The starting design is a nanobody that sits against a bacterial restriction endonuclease, touching it with all three CDR loops.

Target: MYQLTSRKFEELVARLFSDHGFDVELTRASRDGGYDILAKLNNPATSFMALVECKKYSPENREGVEIVRGLYGVTEMKGANQGLVVTSSFFTRGAVEETARIGSKLGLKDYDALTMWLQAYVQDGTNNT

Starting design: QVQLVESGGGSVQAGGSLRLSCAASGYPLSVYAVGWFRQAPGKEREGVAALLNLAGGTYYADSVKGRFTVSLDNAKNTVYLQMNSLKPEDTALYYCAAGRNANPFFDPSAAGLYWGQGTQVTVSA

Residues are numbered sequentially along each chain, not by an antibody scheme. All structures and binding effects described here are computed, not measured.

The binder's CDR1 lies along the target helix bearing M116, W117, A120 and D124. In CDR2, L54 and A55 nestle against the target's F17 and F22. CDR3 reaches target H20 and D124 through R100, and the strand around L41 through F106.

## Candidate 1

What do G26→P in CDR1, G57→R in CDR2, and R100→F and F106→H in CDR3 do together?

Prediction: They weaken binding, and no reliable pose emerges. Phenylalanine cannot reproduce R100's side-chain hydrogen bonding to target T126, but any of the edits could be responsible.

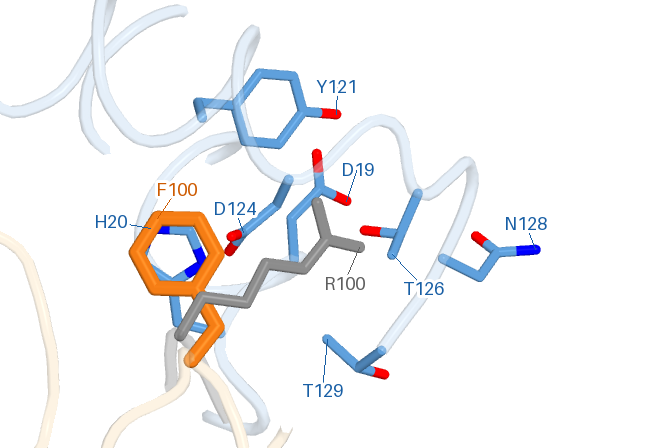
R100→F overlaid on the earlier pose near target H20, Y121 and D124, with the old side chain gray, the new orange and target residues blue. Throughout, dashed lines are the polar contacts of just the one model drawn; some don't hold up in repeat predictions, and the text doesn't count them.

## Candidate 2

How does the design respond to V31→T in CDR1 with N103→R, F106→I and P108→S in CDR3?

Prediction: Binding is about the same, so the starting design remains the current lead. R103 gains a salt bridge to target D23, while T31 keeps M116 but loses W117 and A120. Gains and losses may cancel.

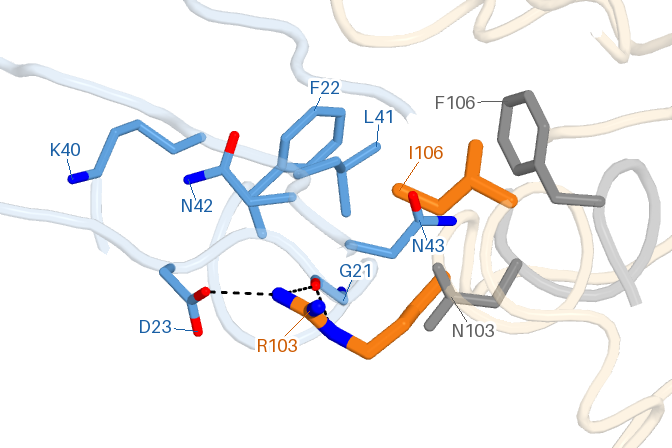
N103→R and F106→I near target G21, D23, L41 and N43.

## Candidate 3

What follows from L54→I in CDR2 and N101→R in CDR3?

Prediction: The modelled interface deteriorates. In the current lead, L54 fills a largely aromatic pocket of target F17, H20, F22 and W117, while N101 only grazes H20 and G21. Without a dependable pose, the cause is unclear.

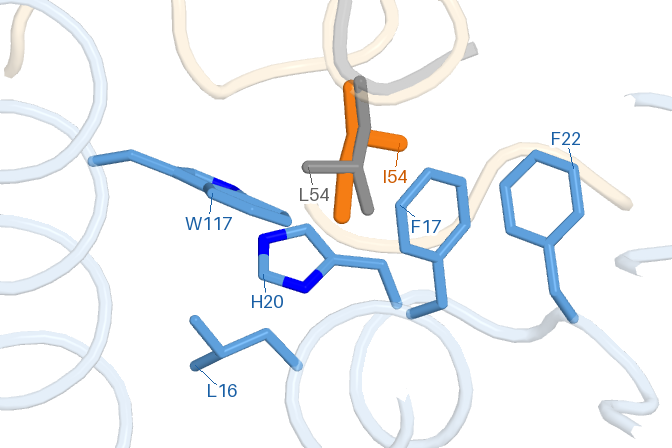
L54→I among target F17, H20, F22 and W117.

## Candidate 4

What if L54→I is paired with N101→G?

Prediction: Binding weakens, again with no trustworthy pose. Isoleucine branches closer to the backbone than leucine and may fit this loop differently, though both pairs also remove N101.

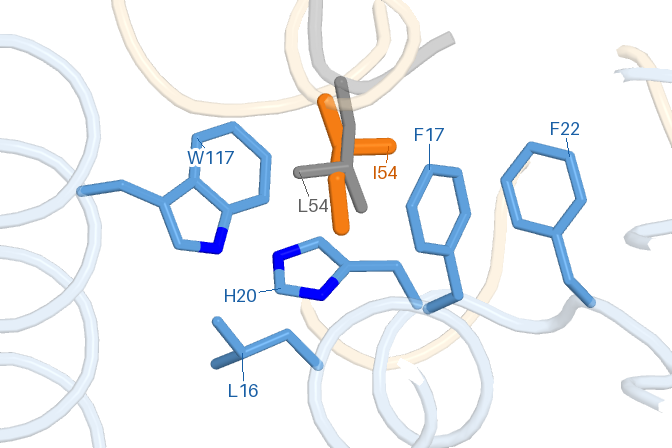
L54→I beside target L16, F17 and W117.

## Candidate 5

How do G26→S and Y27→D in CDR1 fare?

Prediction: The modelled interface deteriorates, and placement becomes uncertain. G26's backbone bonded to target Q123, and Y27 hydrogen-bonded to D124. An aspartate might repel that acidic partner.

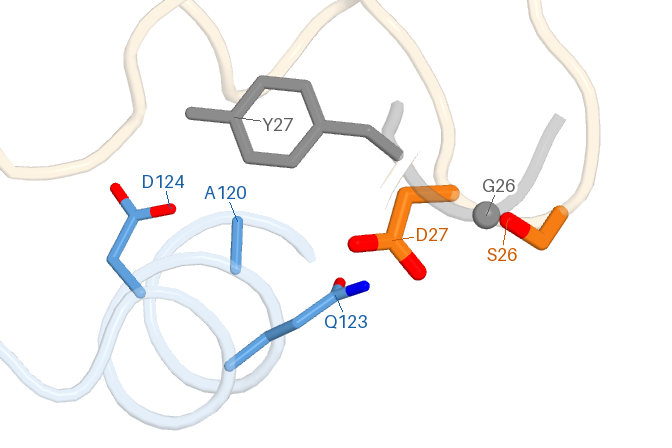
Y27→D and G26→S overlaid on the earlier pose near target Q123 and D124.

## Candidate 6

What comes of Y27→F and P28→T in CDR1 with L52→V and L54→I in CDR2?

Prediction: This set weakens binding and yields no settled pose. F27 lacks the hydroxyl suited to bonding with target D124, and P28 had rested on A120, but no edit is isolated.

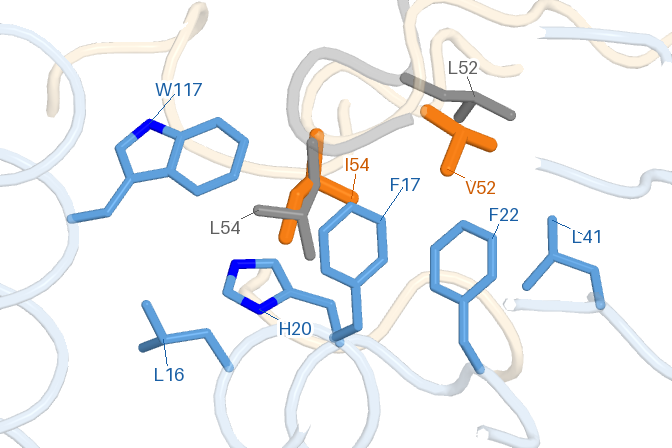
L54→I and L52→V near target F17, F22, L41 and W117.

## Candidate 7

What happens with V31→I in CDR1, L54→I and G56→D in CDR2, and F106→L in CDR3?

Prediction: Binding strengthens, and this becomes the current lead. Where G56 offered only a backbone bond to target Q82, D56 forms a salt bridge with K109, bonds to L108's backbone and touches L84 and G107. I54 adds target L16 to its contacts, I31 keeps valine's partners, and L106 stays on L41 and T46.

The aspartate plausibly anchors CDR2, though credit is shared. I54 appeared in earlier losing candidates, so its effect seems to depend on accompanying edits.

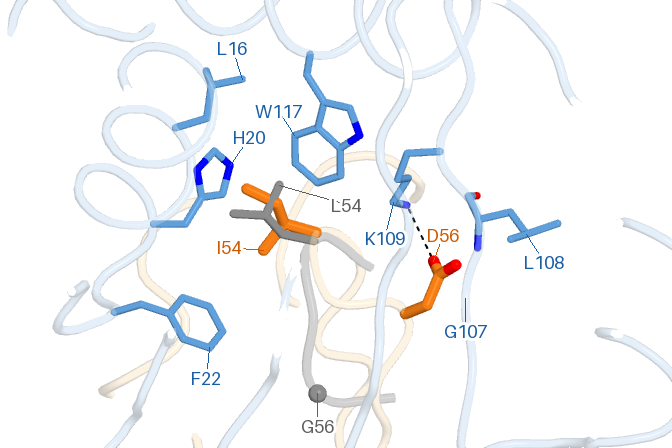
L54→I and G56→D with target L16, F22, L108, K109 and W117.

## Candidate 8

How does CDR2 respond to L52→I and I54→Y?

Prediction: Binding weakens sharply, leaving no credible pose. L52 lay against target F48, and I54 was surrounded by the pocket's rings. Tyrosine may be too large for that space.

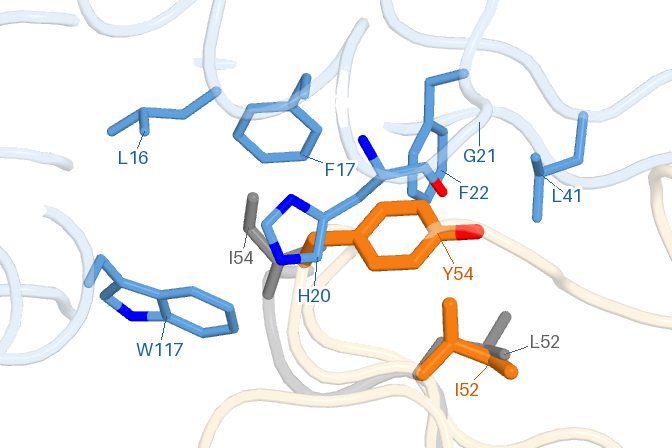
I54→Y and L52→I overlaid on the earlier pose near target F17, H20, F22 and W117.

## Candidate 9

What is the effect of N101→R and N103→D in CDR3?

Prediction: The modelled interface improves, and both edits are carried forward. The asparagines only brushed the target, whereas R101 rests on H20 and G21, and D103 on G21. Closer packing may explain the gain. N101→R also appeared in candidate 3, so context seems to matter here too.

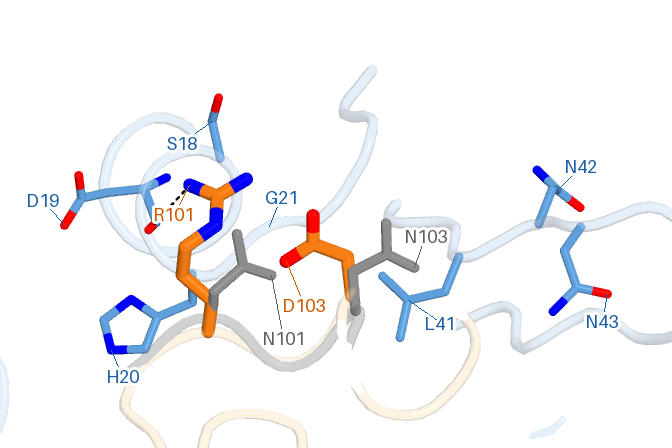
N103→D and N101→R near target D19, H20 and G21.

## Candidate 10

What results from L52→F, I54→N and A55→Y in CDR2 with A102→F in CDR3?

Prediction: The modelled interface deteriorates severely and has no reliable pose. Polar asparagine enters the hydrophobic pocket, while added rings may crowd their sites. A102, for instance, already sat against target F22 and L41, its backbone bonded to H20's.

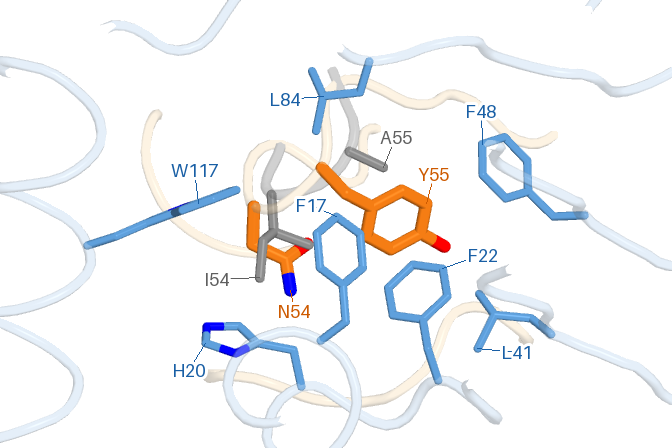
I54→N and A55→Y overlaid on the earlier pose near target F17, F22, F48 and W117.

## Candidate 11

How do A55→Y in CDR2 and R100→L in CDR3 affect binding?

Prediction: They weaken it greatly, and the binder cannot be placed with confidence. Leucine cannot keep R100's salt bridge to target D124, and tyrosine may overfill A55's site against F17 and F48.

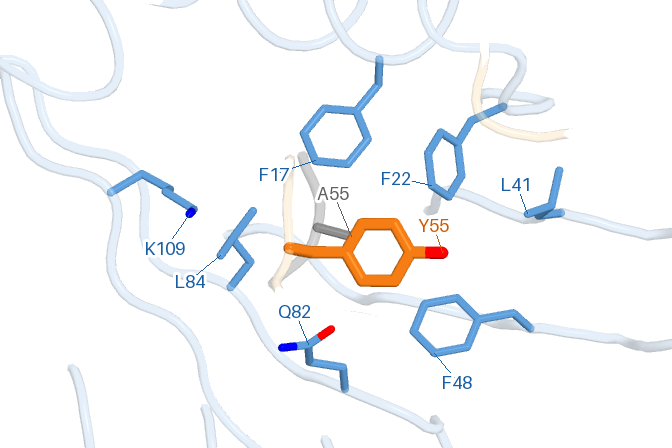
A55→Y near target F17, F22, F48 and L84.

## Candidate 12

What do A33→M in CDR1 and A55→V in CDR2 bring?

Prediction: Binding strengthens greatly, making this the current lead. A33 had no lasting contact, but M33 reaches target H20 and W117. V55 adds F22 and L84 to alanine's partners, and binder R100 gains contacts with H20, W117 and A120. Moderately larger nonpolar side chains probably fill gaps without the crowding suspected for Y55.

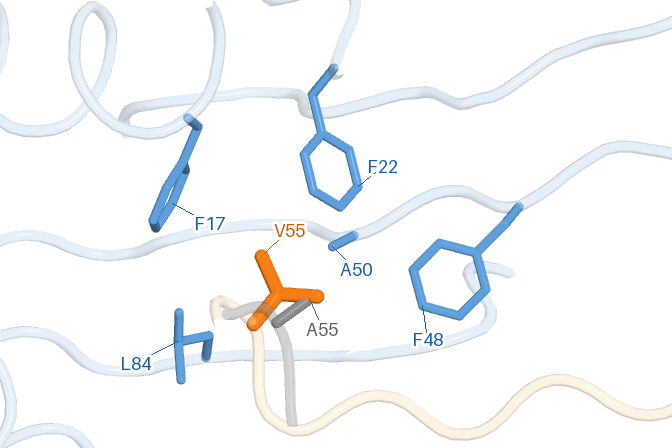
A55→V among target F17, F22, F48 and L84.

## Candidate 13

Where do S30→N in CDR1 and D56→N in CDR2 leave the design?

Prediction: The modelled interface deteriorates markedly. Position 30 is marginal before and after. N56 keeps aspartate's partners, but the salt bridge to target K109 becomes a hydrogen bond, and M33, I54 and V55 each lose a contact. This suggests that the charge matters.

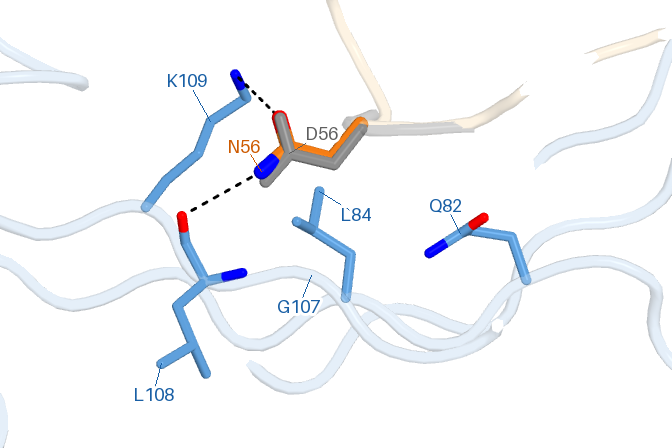
D56→N beside target Q82, L108 and K109.

## Candidate 14

What about I31→V in CDR1, D56→G in CDR2, and R101→L and D103→N in CDR3?

Prediction: Binding weakens substantially, and the pose shifts. G56 and N103 make no steady contact, and L101 loses arginine's bond to the backbone of target D19. V31 picks up H20 and A120, apparently too little to compensate. The result again fits an anchoring role for D56.

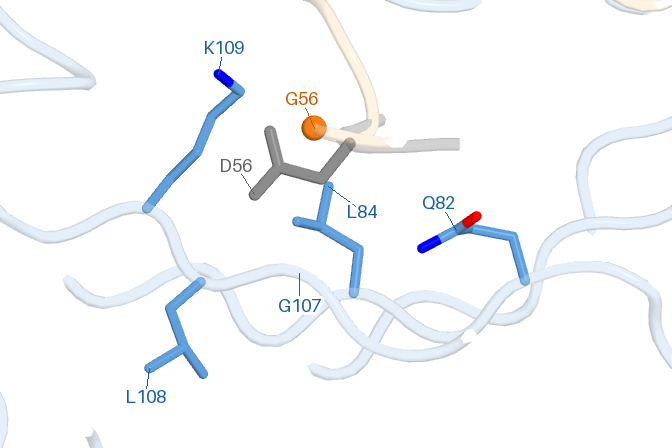
D56→G near target Q82, L84 and K109.

## Candidate 15

What happens with V55→T in CDR2 and L106→A in CDR3?

Prediction: The pair weakens binding considerably. T55 hydrogen-bonds to target Q82 but leaves F48, and A106 loses T46. Binder D56 also lets go of L84, G107 and L108. New polar bonds seem not to repay the lost contacts.

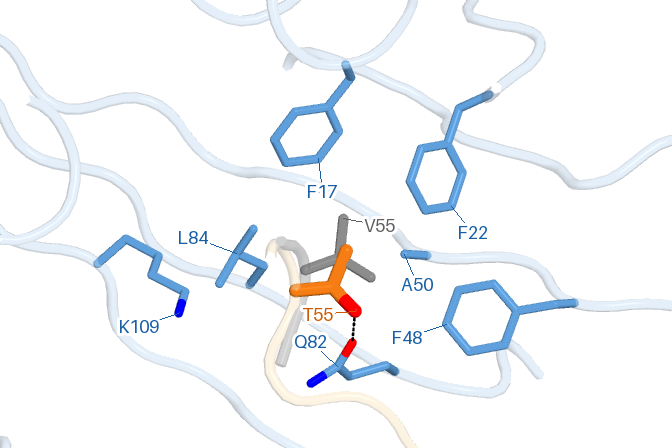
V55→T near target F17, F48, Q82 and L84.

## What the target wants

Candidate 12 is the best design overall, predicted to bind far more strongly than the start.

Final design: QVQLVESGGGSVQAGGSLRLSCAASGYPLSIYMVGWFRQAPGKEREGVAALLNIVDGTYYADSVKGRFTVSLDNAKNTVYLQMNSLKPEDTALYYCAAGRRADPFLDPSAAGLYWGQGTQVTVSA

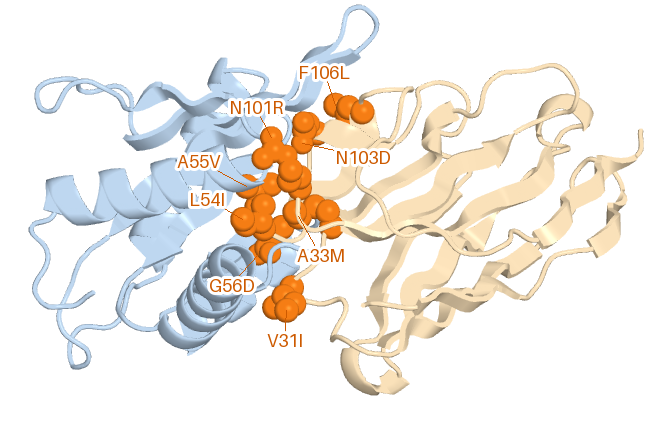
The final complex, with the target pale blue, the binder pale orange and side chains that differ from the start as orange spheres.

The predictions favor medium-sized nonpolar side chains on the target's hydrophobic patch: binder M33 against H20 and W117, I54 among L16, F17, F22 and W117, and V55 against F17, F48 and L84. Binder I31, L52 and L106 extend this packing to target M116, F48 and L41, respectively.

Around the patch, they favor aspartate at binder position 56 facing target K109, arginine at 100 facing D124, and R101, a small A102 and D103 along the target's D19 to F22 stretch.

They disfavor tyrosine or polar replacements at binder positions 54 and 55, and removing the charge at 56 or 100. Because every candidate combined edits, these preferences remain inferences.